# Substitutions in a nanobody directed at a polyketide synthase

The target was a polyketide synthase from leotiomyceta, possibly a single domain of it: MSAPIPVIVCGAMKGMANLVRTKMLPEYDVIYAGYNIAQSKHEVPQIISGNPPPPVSLHTQLGSNDFTVPPRAIITGGGYSEEMFQELYQDCIKACGSKENIPVPFFRASREITTRLAAEGNGPVPSSSEYPAAITERLKNKLKEAGIGPGIEGHGTGSNGEISFF

The starting nanobody, numbered sequentially along its chain: QVQLQESGGGLVQAGGSLRLSCAASGRTGWIYRMGWFRQAPGKEREFVAAVDLFSGSTYNADSVKGRFTISRDNAKNTVSLQMNSLKPEDTAVYYCAAGVFDSGPVDEYQYWGQGTQVTVSS

Predicted starting complex, target first:
Amino acid sequence: MSAPIPVIVCGAMKGMANLVRTKMLPEYDVIYAGYNIAQSKHEVPQIISGNPPPPVSLHTQLGSNDFTVPPRAIITGGGYSEEMFQELYQDCIKACGSKENIPVPFFRASREITTRLAAEGNGPVPSSSEYPAAITERLKNKLKEAGIGPGIEGHGTGSNGEISFF
Amino acid sequence: QVQLQESGGGLVQAGGSLRLSCAASGRTGWIYRMGWFRQAPGKEREFVAAVDLFSGSTYNADSVKGRFTISRDNAKNTVSLQMNSLKPEDTAVYYCAAGVFDSGPVDEYQYWGQGTQVTVSS
């Protein structure tokens, strides 16, 4: 069995961050599970540019803080507006020097996809207790489609700084 | 998109209890958190309690911990605030608030009720 694939998840809510982190196992280890948008904007660019903050300063996230293995993806939850995402993304570009130097792709939860699935009866609404499991499965499926998954050792590259929706 | 209607406010003697309710209507499937805030005359509005609808996790301000309990109904569109051991300093207008997934910031409450008066007499 392959080691869990390390990923970064950026959210807005502690309860959702904890549920997503738990449900991403065993396939993915959420090494940074943020629940404060402003702090993630500050901290995530440092992590992906190779300068992770000291673990004692990372109060608003729930992950393992094990940055010894580089993350393979950055995920933002449905709580990220376009403006919030672009601020994070631009800070990542700045910290890495260019878009092409960002070592991982970005995956954004799509409110439009959630709305469509709920309207079709094919997915829960966000207020449902089933939503954390459903959004996590959508994320896992999208990661596998992008070549980021168990048994795909080191082949999830080549999409540096690219943005996908799930 | 979301409308909130509070009920259950009123006059009660110190040491008594009240139960506030807040019914949500409209686009309720997109509510991720509901909460109660209160504002006494001349003071800033303050947080009282909240519940995350997707998990059921609850949060209370320190000033009401052990006395107030927020809960949601099986219908998921209604939250209640059970207020026990009421004190004159709990006198305030109590507002229901909802945080909703939309295209804007999600870390705040976007929808508010009109408020319900709670008056605790000594």
């Amino acid at each position: 069995m392959s080691a869990p694939i390390p990923v970064i998840v950026c959210g807005a809510m502690k309860g959702m961050a904890n549920l997503v982190r738990t449900k991403m196992l065993p396939e993915y280890d959420v090494i940074y599970a943020g629940y404060n948008i402003a702090q993630s904007k500050h901290e995530v660019p440092q992590i992906i540019s190779g300068n992770p903050p000291p673990p004692v300063s990372l109060h608003t996230q729930l992950g393992s803080n094990d940055f010894t293995v580089p993350p393979r993806a950055i995920i933002t939850g449905g709580g990220y507006s376009e403006e919030m995402f672009q601020e994070l993304y631009q800070d990542c570009i700045k910290a890495c020097g260019s878009k092409e130097n960002i070592p991982v792709p970005f995956f954004r939860a799509s409110r439009e996809i959630t709305t469509r699935l709920a309207a079709e009866g094919n997915g829960p609404v966000p207020s449902s207790s089933e939503y954390p499991a459903a959004i996590t499965e959508r994320l896992k499926n999208k990661l596998k489609e992008a070549g980021i998954g168990p048994g795909i050792e080191g082949h999830g590259t080549g999409s540096n700084g690219e943005i996908s929706f799930f | 998109q979301v409308q909130l209607q509070e009920s259950g406010g009123g006059l009660v003697q110190a040491g008594g209890s009240l139960r506030l309710s807040c019914a949500a209507s409209g686009r309720t499937g997109w509510i991720y958190r509901m909460g109660w805030f209160r504002q006494a005359p001349g003071k800033e509005r303050e947080f009282v309690a909240a519940v995350d609808l997707f998990s059921g996790s609850t949060y209370n301000a320190d000033s009401v911990k052990g006395r107030f309990t927020i809960s949601r109904d099986n219908a998921k569109n209604t939250v209640s605030l059970q207020m026990n051991s009421l004190k004159p300093e709990d006198t305030a207008v109590y507002y229901c608030a909802a945080g909703v997934f939309d295209s804007g910031p999600v870390d705040e409450y976007q929808y508010w009720g009109q408020g319900t008066q709670v008056t605790v007499s000594s």

None of these nanobodies was made or assayed, so every structure and binding effect described here is a prediction.

1. Phe101→Gly removed a CDR3 ring that lay against target Pro126. The mutant was far less likely to bind, by the model, and the starting design remained the reference. No reliable binding mode emerged, perhaps because the proline lost a nonpolar partner and the loop became more flexible.

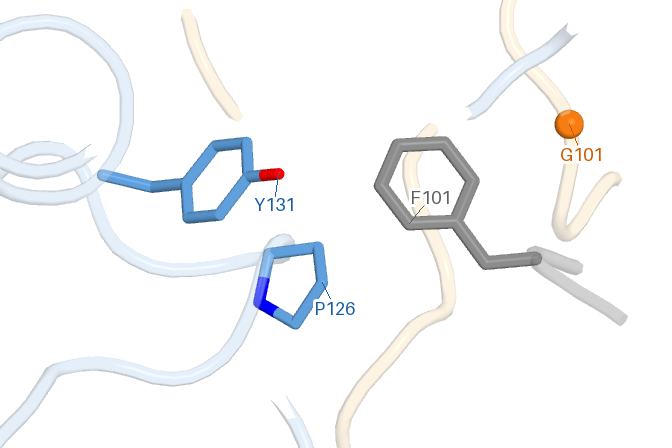
Phe101→Gly laid onto the reference pose near target Pro126 and Tyr131, with the old side chain gray, the new residue orange and target residues blue. These views use one predicted model apiece and draw its polar contacts as dashes; the text goes by what most predictions agree on, which may be fewer bonds.

2. Phe54→Thr altered the CDR2 residue that nestled among target Met13, Gly15, Met16, Leu19 and Pro132. The substitution was predicted to diminish binding and was dropped. The model could not place this nanobody with confidence; threonine was probably too short and polar to cover that greasy patch.

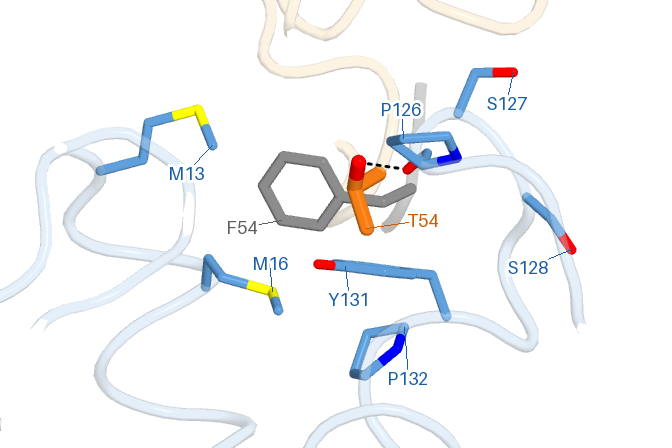
Phe54→Thr, with target residues including Met13, Met16 and Pro132.

3. Phe54→Tyr added a hydroxyl to the same ring on the patch around target Met16. This was predicted to stabilize the complex, and the mutant became the reference. Tyrosine gave up Met13 but kept the other nonpolar contacts and hydrogen-bonded to the backbone of Met16, a plausible source of the gain.

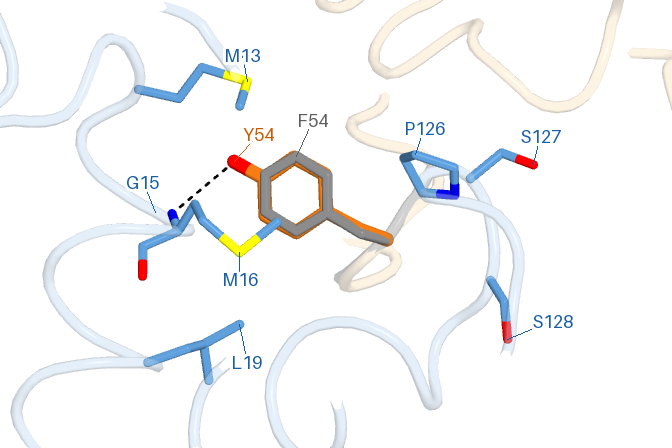
Phe54→Tyr beside target Met13, Gly15, Met16 and Leu19.

4. Trp30→Tyr shrank a CDR1 ring that rested against target Arg111, Thr114, Thr115 and Pro126. Predicted binding diminished sharply, so tryptophan stayed. The mutant had no dependable pose, suggesting that the broad indole spanned the gap between the target's helix and its Pro126 loop in a way a single ring could not.

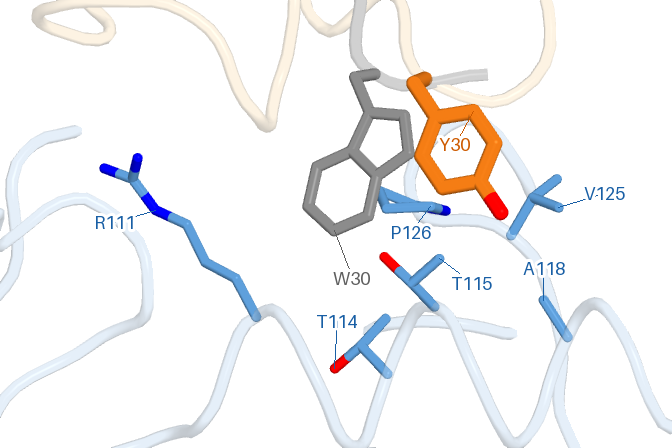
Trp30→Tyr among target Arg111, Thr114, Thr115 and Pro126.

5. Tyr32→Leu replaced a CDR1 ring that contacted target Met13. The model judged this mutant more likely to bind, and it took over as the reference. Leucine reached both Met13 and Pro126, while the nanobody's Arg33 and Tyr54 also closed in on Met13. A compact aliphatic side chain apparently let the surfaces fit more snugly.

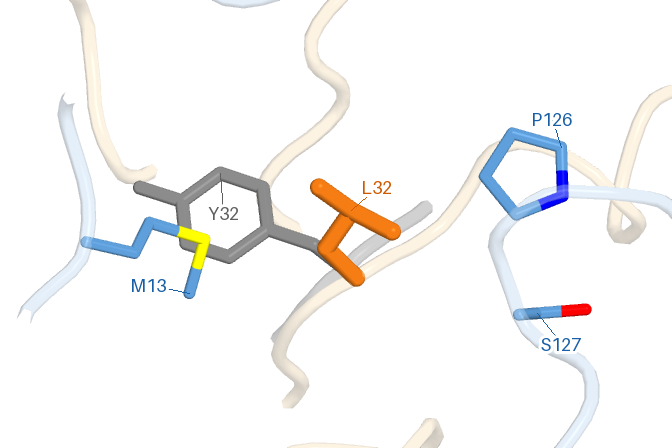
Tyr32→Leu with target Met13, Pro126 and Ser127.

6. Phe101→Gly was tried on the new reference, where the ring only grazed target Gly78 and Arg111. Predicted binding was essentially unchanged, and the substitution was not adopted. Glycine brushed Gly78, Gly79 and Arg111, and the nanobody's Trp30 lost contact with target Thr115. The ring seemed to contribute little in this pose, possibly because the nanobody's Leu32 now covered Pro126.

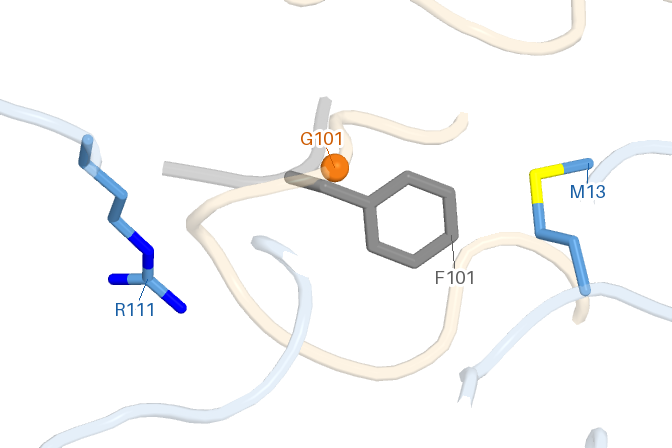
Phe101→Gly near target Met13 and Arg111.

7. Gly29→Leu + Tyr54→Phe changed a CDR1 glycine whose backbone hydrogen-bonded to target Ser127, along with the tyrosine bonded to target Met16. The pair was predicted to destabilize the complex severely and was discarded. Leu29 kept the Ser127 bonds and added contact with target Val125, Phe54 lost only its hydrogen bond, and the nanobody's Phe101 met target Arg111. These contacts hardly explained so large a drop. Strain from replacing glycine was possible, but was not tested alone.

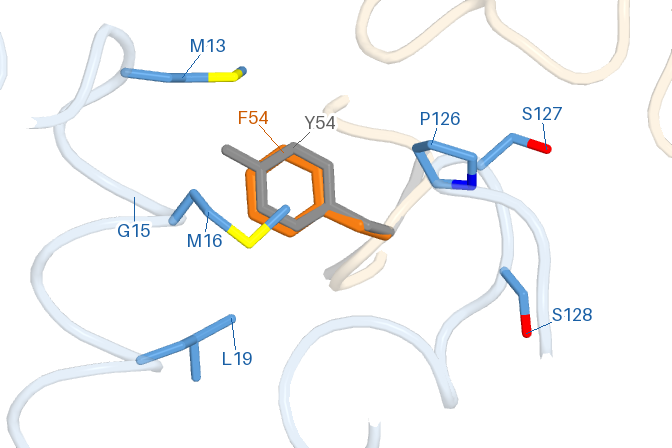
Tyr54→Phe, from the double mutant, beside target Met13, Gly15, Met16 and Leu19.

8. Arg27→Lys + Arg33→Lys exchanged two CDR1 arginines, the first skimming target Thr115 and the second lying against target Met13. By the model, binding became less likely, and both arginines were retained. Lys27 made no lasting contact, while Lys33 still met Met13. With charge preserved, the loss may have reflected the shape or reach of arginine at either site.

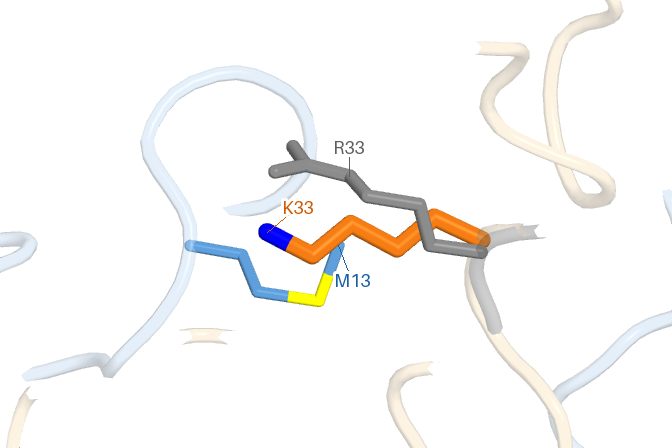
Arg33→Lys, from the double mutant, next to target Met13.

9. Ile31→Val + Tyr54→Phe trimmed a CDR1 residue at the fringe of target Ser127 and removed the hydroxyl from the ring against target Met16. The complex was predicted to be about as stable as before, and the reference stood. Val31 remained peripheral, and Phe54 kept the nonpolar contacts without the hydrogen bond. The hydroxyl thus looked dispensable here, casting suspicion on Leu29 in mutant 7.

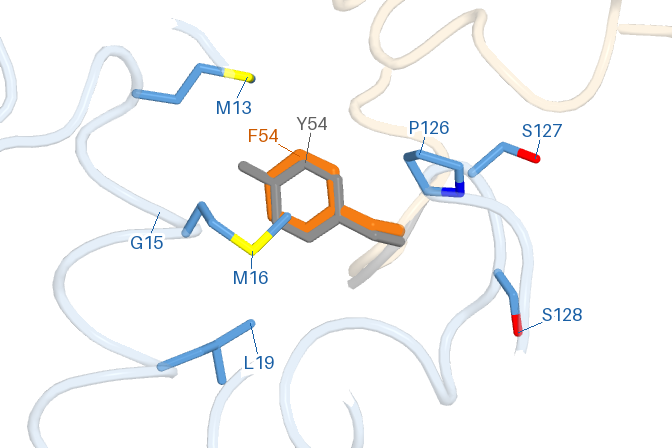
Tyr54→Phe, as paired with Ile31→Val, beside target Met13, Met16 and Leu19.

10. Gly29→Thr + Asp102→Arg altered two residues that made backbone hydrogen bonds, the CDR1 glycine to target Ser127 and the CDR3 aspartate to target Arg111. A large loss of binding was predicted, and neither was kept. No convincing pose was found. A branched residue may have distorted CDR1, or the new arginine may have repelled Arg111; the mutant could not distinguish these causes.

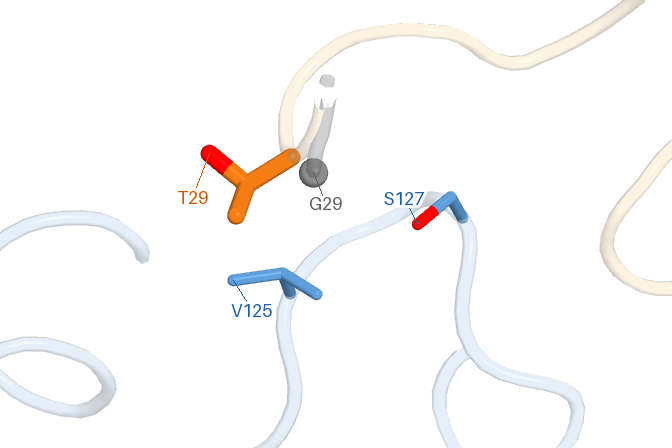
Gly29→Thr laid onto the reference pose near target Val125 and Ser127.

11. Gly104→Asp + Pro105→Asp put two acids into CDR3, where the glycine had lightly touched target Gly79 and Met84, and the proline only Met84. Together they were predicted to boost binding, and this became the reference. Asp104 formed a salt bridge with target Arg111, while Asp105 stayed at the margin. The nanobody's Phe101 and the backbone of its Ser103 also engaged Arg111, and its Tyr54 gained a main-chain hydrogen bond with target Ser127. Charge pairing was the likeliest explanation, though removing the proline could have helped reshape the loop.

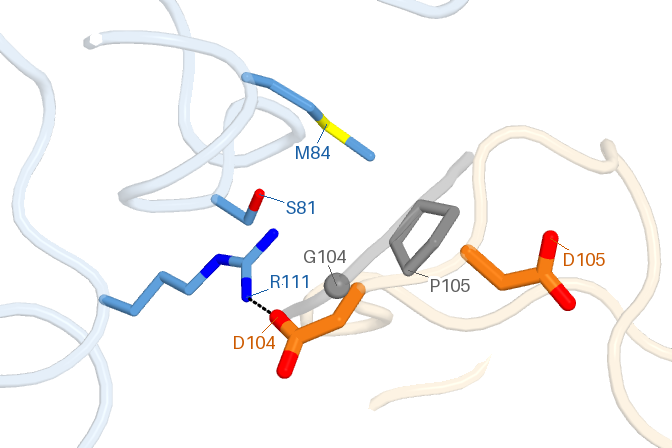
Gly104→Asp + Pro105→Asp with target Ser81, Met84 and Arg111.

12. Arg27→Tyr + Asp104→His replaced the CDR1 arginine at the edge of target Thr115 and the aspartate paired with target Arg111. This mutant was much less likely to bind, by the model, and was set aside. Tyr27 found no stable partner, and His104 merely brushed target Ser81 and Met84. The nanobody's Trp30 gained contact with Arg111, but the salt bridge disappeared, as did the hydrogen bonds from its Ser103 and from Tyr54 to Ser127. Losing the acid probably mattered, although position 27 could have shared the blame.

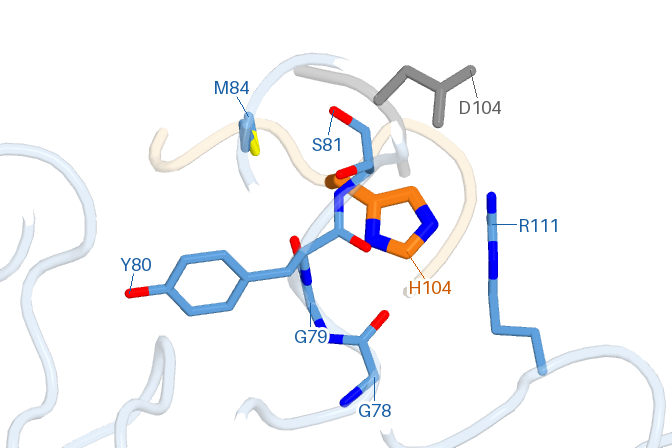
Asp104→His, from the double mutant, near target Ser81, Met84 and Arg111.

13. Leu53→Ile + Tyr54→Arg changed a CDR2 leucine that scarcely reached target Ser127 and the tyrosine seated on target Met13, Gly15, Met16 and Leu19. The model predicted a strongly destabilized complex, leaving the reference in place. Ile53 stayed marginal. Arg54 kept Met16 but shifted toward target Pro126, Ser127 and Tyr131, without tyrosine's hydrogen bonds. The nanobody's Asp52 picked up Met13, while CDR3 lost packing against Tyr131 and Arg111. A flexible cation was presumably a poor match for the nonpolar patch.

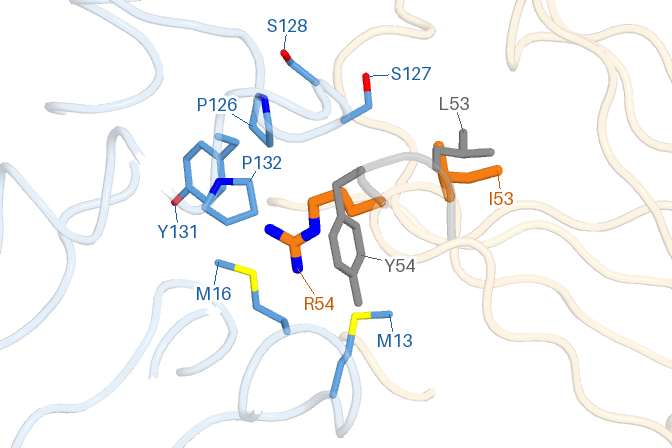
Leu53→Ile + Tyr54→Arg with target residues including Met16, Pro126, Ser127 and Tyr131.

14. Phe101→Gly was made in a reference whose ring now sat against target Gly78, Arg111, Pro126 and Tyr131. It was predicted to diminish binding, and phenylalanine was retained. Glycine only skimmed target Ala12 and Met13. The nanobody's Asp102 let go of Arg111 and its Tyr54 lost the Ser127 bond, which new contacts from Trp30 and Val100 apparently did not offset. The ring's value seemed to depend on its surroundings, and here it was well engaged.

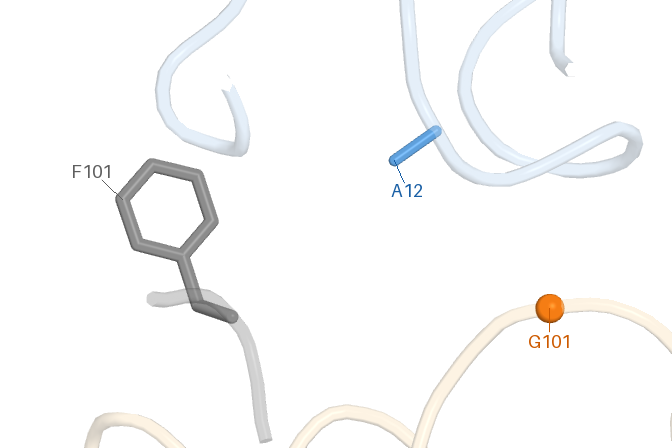
Phe101→Gly near target Ala12, with the old nanobody laid onto the new pose.

15. Ser103→Val + Val106→Tyr changed a CDR3 serine whose backbone bonded to target Arg111 and a valine just within reach of target Met84. Binding was less likely, by the model, so the pair was not carried forward. Tyr106 lay against target Ile37 and Met84 and hydrogen-bonded to Glu87. However, Val103 lost the Arg111 bond, and the nanobody's Tyr54 lost its bond to Ser127. New contacts at the rim may have come at the expense of central ones.

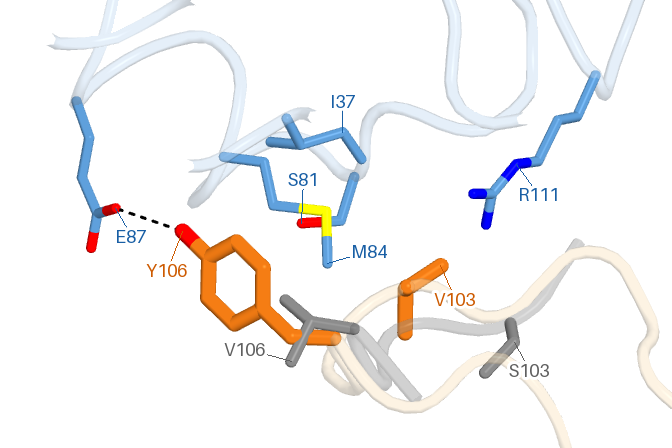
Ser103→Val + Val106→Tyr with target Ile37, Ser81, Met84, Glu87 and Arg111.

16. Ser55→Asp placed a charge at a CDR2 position that had only slight contact with target Leu19. The substitution was predicted to destabilize the complex and was rejected. Aspartate pressed against Leu19 and the nanobody's Leu53 moved onto target Ser127, but Tyr54 lost its Ser127 bond, and Phe101 and Ser103 lost their hold on target Arg111. A carboxylate against leucine is costly to desolvate and may have shifted the whole pose.

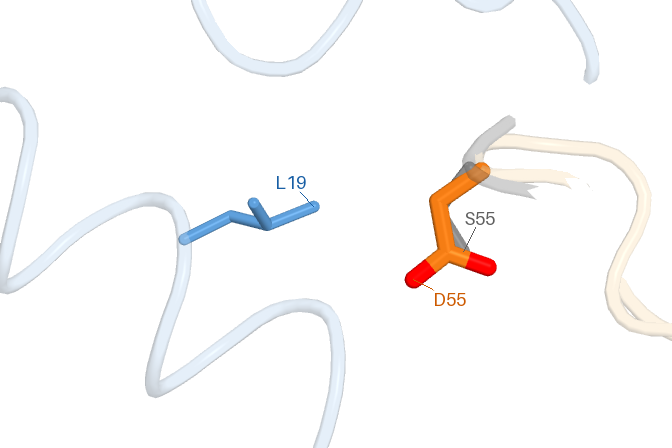
Ser55→Asp next to target Leu19.

17. Tyr54→Phe, on its own, replaced the ring that covered the patch around target Met16 and hydrogen-bonded to the backbones of Met16 and Ser127. No appreciable change in binding was predicted, and tyrosine stayed. Phenylalanine lost both bonds but kept the nonpolar contacts and added target Pro132. Despite tyrosine's earlier advantage, the aromatic ring appeared to be what counted in this background.

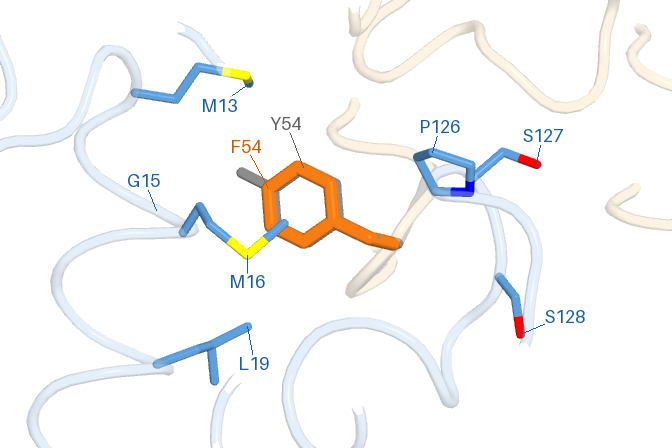
Tyr54→Phe alone, with target Met13, Gly15, Met16, Leu19 and Ser127.

The best design was mutant 11, carrying Tyr32→Leu + Phe54→Tyr + Gly104→Asp + Pro105→Asp. It was far more likely to bind than the starting nanobody, by the model, although its interface was predicted with only moderate confidence.

Its sequence: QVQLQESGGGLVQAGGSLRLSCAASGRTGWILRMGWFRQAPGKEREFVAAVDLYSGSTYNADSVKGRFTISRDNAKNTVSLQMNSLKPEDTAVYYCAAGVFDSDDVDEYQYWGQGTQVTVSS

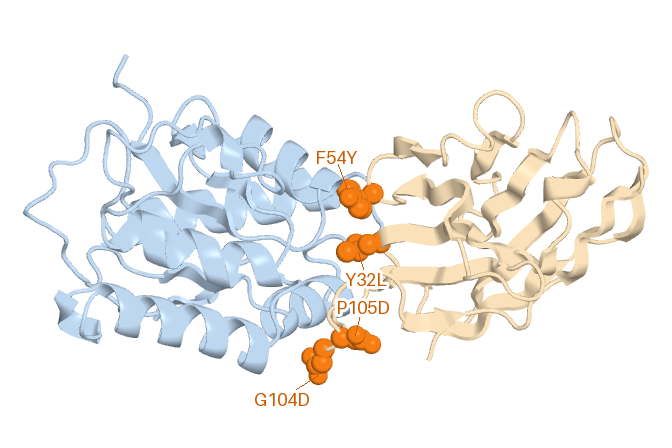
The final complex, with the target pale blue, the nanobody pale orange and side chains that differ from the start as orange spheres.

Against this target, the predictions favored an aromatic ring, tyrosine or phenylalanine, at nanobody position 54 to cover target Met13, Gly15, Met16 and Leu19. Around target Pro126 they favored tryptophan at nanobody position 30, leucine at 32 and phenylalanine at 101. Gly29 held target Ser127 through its backbone, and both mutants that replaced it fared badly, though each carried a second substitution. Target Arg111 was best served by an acidic CDR3, with a salt bridge from Asp104 and backbone hydrogen bonds from Asp102 and Ser103.

The predictions argued against a smaller ring at nanobody position 30, a small polar residue at 54 and an acid at 55 beside target Leu19. Less directly, from double mutants, they disfavored arginine at 54 or 102 and losing the acid at 104. Extra peripheral contacts were no gain in the model when the hold on target Arg111 and Ser127 loosened.